# Designing a minibinder against a bacterial transposase

The target is a bacterial transposase, possibly a single domain of it: MIVNKDLLFKNTLHSLKEKVTEQTMFTAFLKIYPEEWKQLKTNFSKFNRSKQFGRTIPLPKPEVFLKKEIRVWLKSQK

The starting minibinder is: SVARVEARSFDEKNGNHLFKVLVIDEQGRERPMMALLAKQGQLALMDTRGNTVEDPEVVRAVRRAAERALQ

Predicted complex (target, then binder):
Amino acid sequence: MIVNKDLLFKNTLHSLKEKVTEQTMFTAFLKIYPEEWKQLKTNFSKFNRSKQFGRTIPLPKPEVFLKKEIRVWLKSQK
Amino acid sequence: SVARVEARSFDEKNGNHLFKVLVIDEQGRERPMMALLAKQGQLALMDTRGNTVEDPEVVRAVRRAAERALQ
């Protein structure tokens, strides 16, 4: 759910002036890409507002999703 | 796999379309997903548990359904 995820995470990583962790990446991403973060939250809210298809399962919180995406991406960069 | 668009929303600020899609496998099982189609043509696909879906066959089916919905 993140357009150009590789590019955005690479730029976030390169902006860090402290050790690279899931949390420091998350904090930096929100600071560098506030509009992309706002869009992500909005998209999750739109998806959760149900025009029922008979099988609605609530999405995780967008913070949880983004931290998971960062964690997976950091592992792929080794 | 076959996909059907069941709802859509447009983000005018970024030019992105958001879709609720239903992906139907060969056994006829239905899997709801969220798809984002960016204005440059990139597709991001996620299941209802927040897992990114990258299976090329599923992505292709969802892209086709999303593009048909925009005609």

All structures and binding outcomes here are computed rather than measured.

1. Problem: Would swapping serine 9 to glutamine make the binder better? Solution: Probably, yes, and this mutant becomes the incumbent. Ser9, on the binder's first strand, hydrogen-bonds to target Lys46, whereas Gln9 only grazes Lys46 and Ser50. These contacts do not explain the predicted gain.

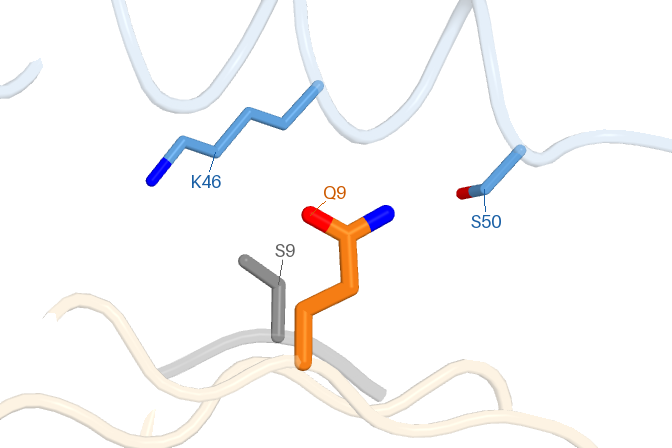
Serine 9 to glutamine beside target Lys46 and Ser50, with the old side chain gray, the new one orange and target residues blue. Here and below, any dashes link polar atoms that lie close in one sampled model; the text follows the consensus of the predictions, so the two can differ.

2. Problem: Would threonine 48 to methionine tighten or loosen the grip on the target? Solution: Loosen it sharply, by prediction, so the incumbent stays. This binder loop residue goes from brushing target Ile57 and Leu59 to packing against Phe47 and Leu59. Extra hydrophobic contact usually helps, leaving the loss unexplained.

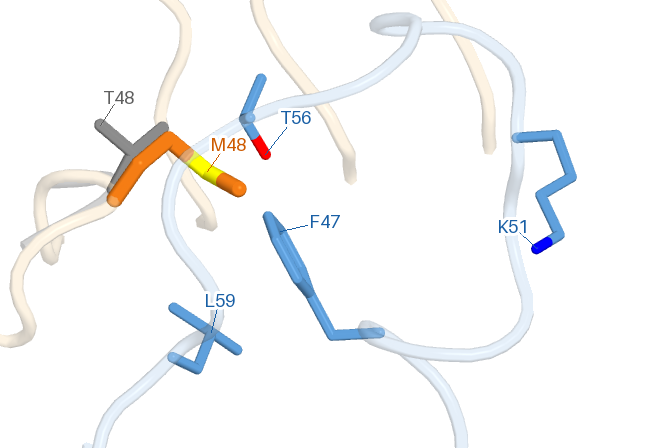
Threonine 48 to methionine, near target Phe47 and Leu59.

3. Problem: Could glutamine 42 to tyrosine cost the binder some of its grip? Solution: No, the modelled grip stays about as before, and the swap is not kept. On the fourth strand, Tyr42 retains contact with target Val3 and adds Asn4. Binder Glu6 and Lys20 lose some packing, which may cancel any benefit.

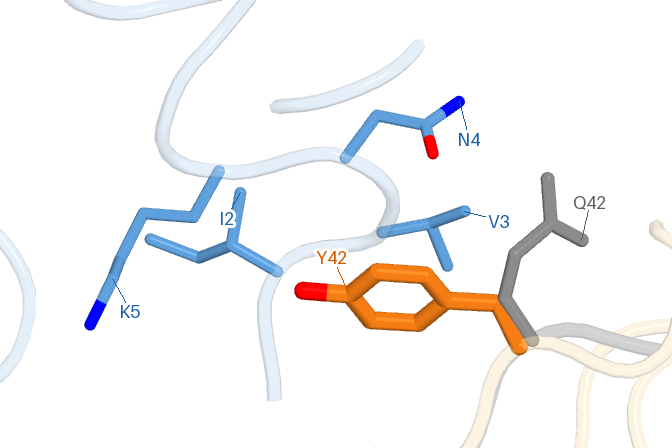
Glutamine 42 to tyrosine, beside target Val3 and Asn4.

4. Problem: Do leucine 18 to lysine, aspartate 47 to phenylalanine and asparagine 51 to arginine together render the binder less effective? Solution: Yes, far less effective in the prediction, and all are dropped. In the incumbent, Leu18 rests against target Asn43, Lys46 and Phe47, Asp47 skims Leu59, and Asn51 hydrogen-bonds to Lys68. The mutant cannot be placed reliably. New positive charges near target lysines may be responsible, but no swap is tested alone.

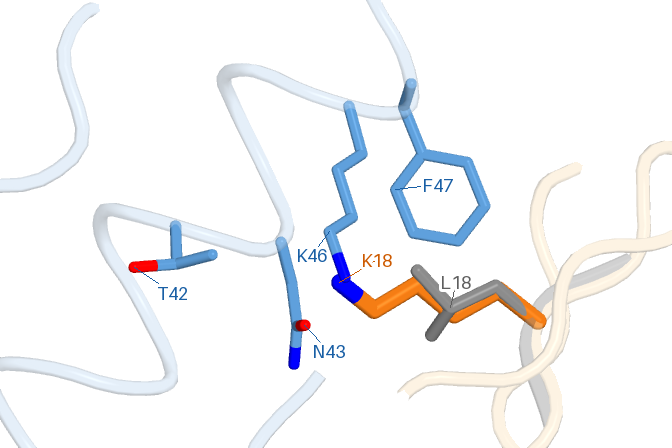
Leucine 18 to lysine, laid onto the incumbent's pose near target Asn43, Lys46 and Phe47.

5. Problem: Does methionine 34 to isoleucine improve recognition of the target? Solution: No, predicted recognition worsens greatly, and the incumbent stands. Met34, on the binder's third strand, lies against target Phe47 and Leu59, while the mutant has no dependable binding position. Isoleucine is shorter and branches near the backbone, so it may fit this hydrophobic patch poorly.

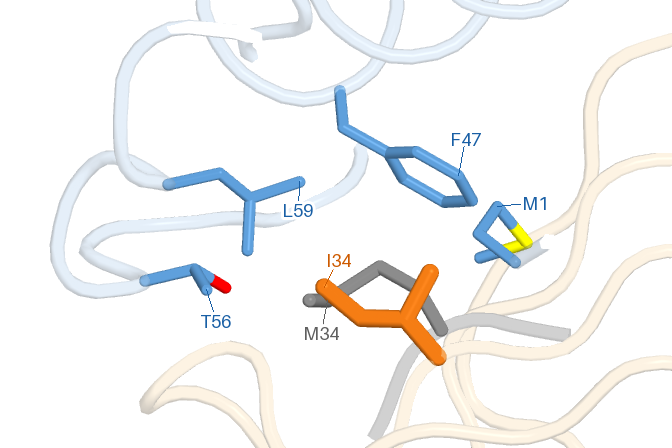
Methionine 34 to isoleucine, with target Met1, Phe47 and Leu59.

6. Problem: Would alanine 38 to isoleucine make the binder better? Solution: Probably not; it looks far worse and is discarded. Both side chains meet target Val3 from the third strand, but binder Asn14 loses its contact with target Gln39. The added bulk may nudge the binder out of its fit.

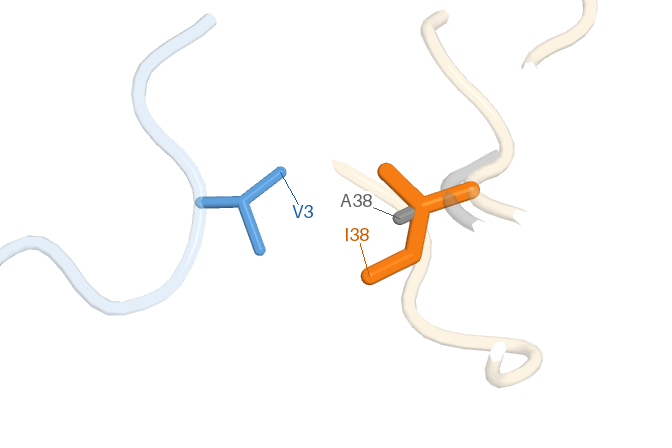
Alanine 38 to isoleucine, beside target Val3.

7. Problem: Would lysine 20 to asparagine tighten or loosen the grip? Solution: Tighten it, the prediction says, giving a new incumbent. Lys20, on the binder's second strand, lies along target Phe47, Ser50 and Phe53 and hydrogen-bonds to the Ser50 backbone. Asn20 hydrogen-bonds to target Ser50 and contacts Gln52, while binder Gln9 gains a hydrogen bond to the target's Lys46 backbone. Shedding a positive charge beside this lysine-rich stretch may help.

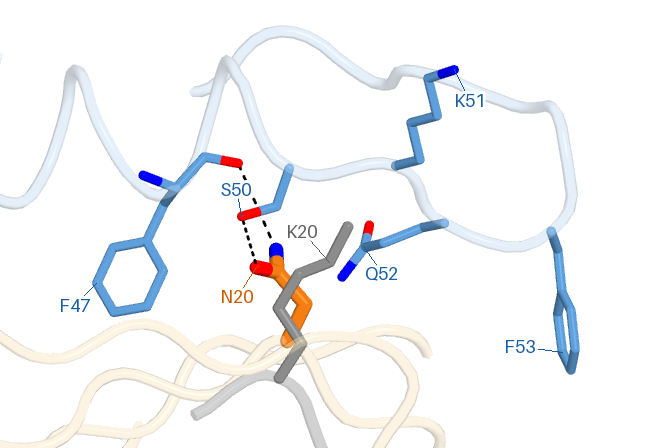
Lysine 20 to asparagine, among target Phe47, Ser50, Gln52 and Phe53.

8. Problem: Could asparagine 14 to phenylalanine cost the binder some grip? Solution: No, the computed grip is much the same, and the incumbent remains. In this binder loop, Asn14 touches target Gln39, and Phe14 also reaches Glu35. Binder Phe10 gains a backbone hydrogen bond to target Lys46. An aromatic ring probably earns little between such polar neighbours.

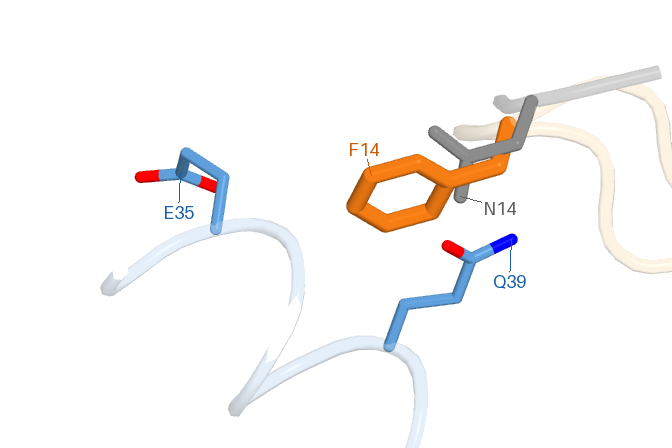
Asparagine 14 to phenylalanine, near target Glu35 and Gln39.

9. Problem: Does leucine 36 to phenylalanine render the binder less effective? Solution: Yes, it is predicted to be much less effective and is set aside. Leu36, on the third strand, sits against target Met1. Phe36 instead meets target Phe47 and Leu59, with the binder docked differently, suggesting that the ring does not fit the original site.

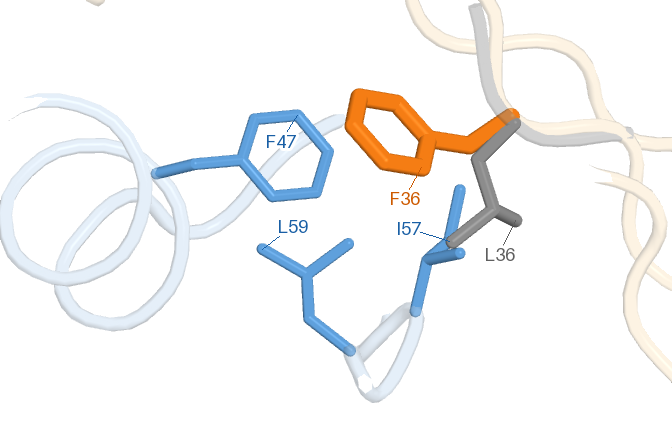
Leucine 36 to phenylalanine near target Phe47, Ile57 and Leu59, with the incumbent laid onto the mutant's pose.

10. Problem: Does leucine 18 to phenylalanine confer improved recognition? Solution: No, modelled recognition falls steeply, so leucine stays. Leu18 nestles against Asn43, Lys46 and Phe47 on a target helix, but with Phe18 no convincing complex emerges. The space may be too confined for a rigid ring.

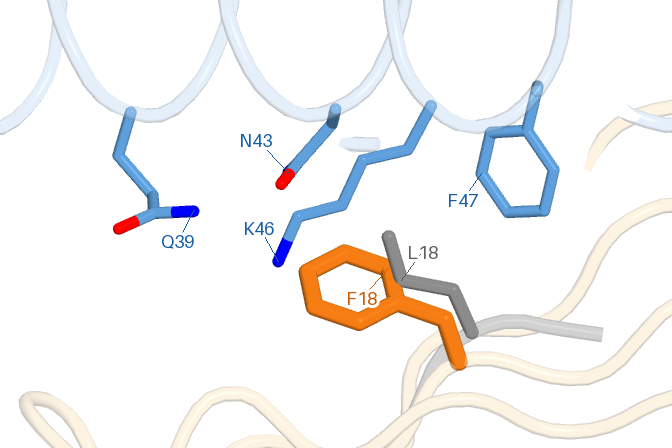
Leucine 18 to phenylalanine, with target Asn43, Lys46 and Phe47.

11. Problem: Would lysine 13 to glutamate, methionine 33 to phenylalanine and methionine 34 to phenylalanine make the binder better? Solution: Probably, yes, and all three join the incumbent. Binder Lys13 pairs with target Glu35 but sits near the like charge of Lys38; Glu13 forms a salt bridge with that lysine. Binder position 33 stays peripheral, grazing target Phe53 instead of Gln52. Binder Phe34 keeps target Phe47 and Leu59 and adds Gln52 and Phe53. Charge matching and aromatic packing are both plausible causes, and their effects cannot be separated.

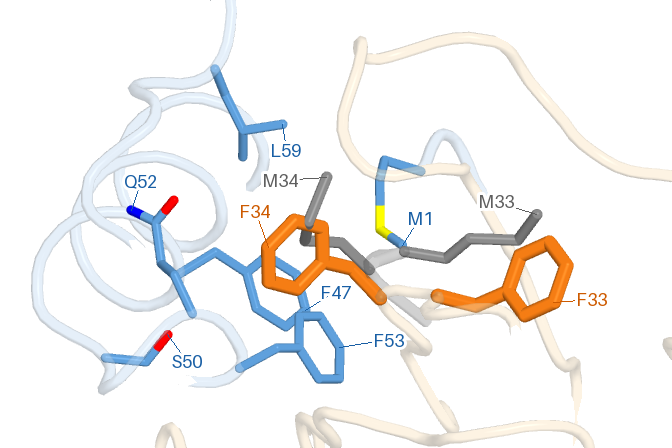
Methionines 33 and 34 to phenylalanine, near target Phe47, Gln52, Phe53 and Leu59.

12. Problem: Would asparagine 20 to tryptophan tighten or loosen the grip? Solution: Neither, in the prediction, so Asn20 remains. Trp20 preserves the hydrogen bond to target Ser50 and the contact with Phe53, and spreads onto Phe47 and Gln52. However, binder Gln9 loses its hydrogen bond to target Lys46, and binder Asp11 its packing there, perhaps offsetting the gain.

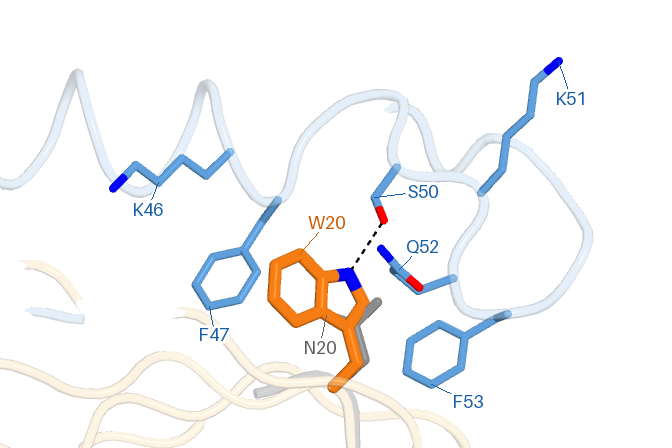
Asparagine 20 to tryptophan, among target Phe47, Ser50, Gln52 and Phe53.

13. Problem: Could valine 21 to tryptophan cost the binder some grip? Solution: Yes, the predicted grip loosens greatly, and the swap is dropped. Val21 just skims target Phe53, and Trp21 makes no consistent target contact. Binder Phe34 and Thr48 lose their packing against Phe53, and binder Glu54 loses its salt bridge to target Lys5. Strand side chains alternate faces, so the tryptophan may crowd the binder's own core.

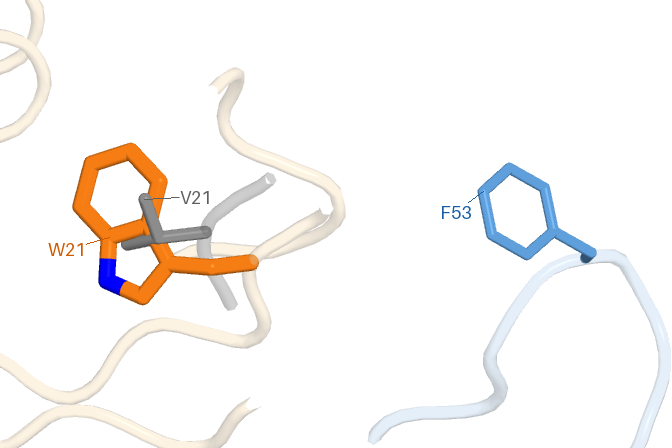
Valine 21 to tryptophan, with target Phe53.

14. Problem: Do leucine 18 to threonine, proline 32 to leucine and asparagine 51 to tryptophan render the binder less effective? Solution: Yes, far less effective as modelled, and none is kept. Thr18 retains target Phe47 but gives up Asn43 and Lys46. Leu32 loses the proline's packing against target Phe53, and Trp51 trades a hydrogen bond to target Lys68 for packing. Any of these losses could matter.

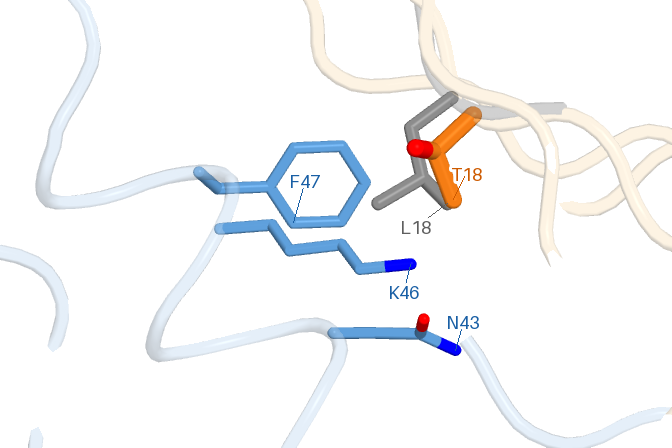
Leucine 18 to threonine, beside target Asn43, Lys46 and Phe47.

15. Problem: Does phenylalanine 34 to isoleucine improve recognition? Solution: No, computed recognition is much worse, so the incumbent holds. Ile34 keeps target Phe47 and Leu59 and picks up Met1, but loses Gln52 and Phe53. Binder Asn20 also loses its hydrogen bond to target Ser50. Isoleucine trails both methionine and phenylalanine here, suggesting that reach and shape matter beyond hydrophobicity.

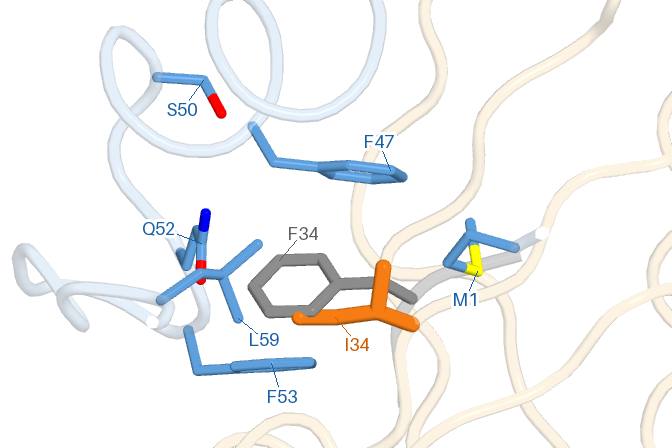
Phenylalanine 34 to isoleucine, among target Met1, Phe47, Gln52, Phe53 and Leu59.

16. Problem: Would alanine 35 to methionine, methionine 46 to lysine and arginine 49 to leucine make the binder better? Solution: Probably not; the mutant looks far worse and is discarded. Binder Ala35 and Arg49 touch the target only lightly, whereas Met46 sits among target Met1, Phe44, Phe47 and Leu59. The mutant finds no reliable docking position. Burying a lysine in that hydrophobic patch is a likely cause, though the other swaps may contribute.

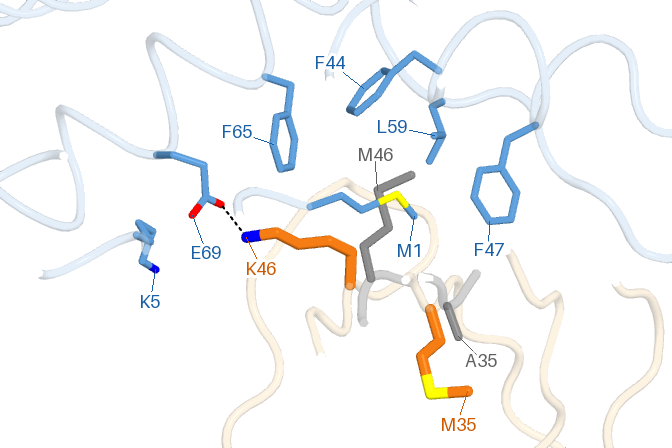
Methionine 46 to lysine and alanine 35 to methionine, near target Met1, Phe44, Phe47 and Leu59.

The best design is mutant 11, predicted to bind far better than the start. It carries Gln9, Glu13, Asn20, Phe33 and Phe34, and its sequence is: SVARVEARQFDEENGNHLFNVLVIDEQGRERPFFALLAKQGQLALMDTRGNTVEDPEVVRAVRRAAERALQ

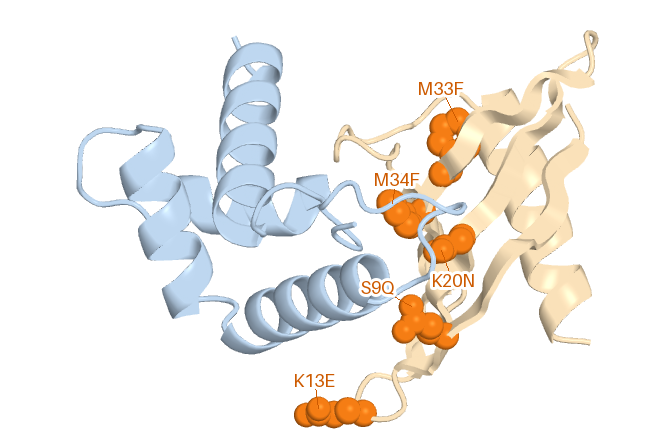
The final complex, with the target pale blue, the binder pale orange and side chains that differ from the start as orange spheres.

What does this target want from a binder? The predictions favor a sheet that covers its hydrophobic Met1, Phe44, Phe47, Phe53 and Leu59 with closely fitted side chains. On the binder, that means leucine at 18 and 36, a far-reaching nonpolar residue such as phenylalanine at 34, and probably methionine at 46. A small alanine at 38 suits target Val3.

Around that centre, the predictions favor glutamine at 9 beside target Lys46 and a neutral hydrogen-bonding residue at 20 for target Ser50. The best design also meets target Lys38, Lys5 and Lys68 with Glu13, Glu54 and Asn51, respectively.

They disfavor isoleucine at binder position 34, the bulkier replacements tried at 18, 21, 36, 38 and 48 and, less certainly, positive charge near the target's lysines or hydrophobic patch. Aromatic rings at 14, 20 and 42 are tolerated, but their extra contact brings no predicted gain.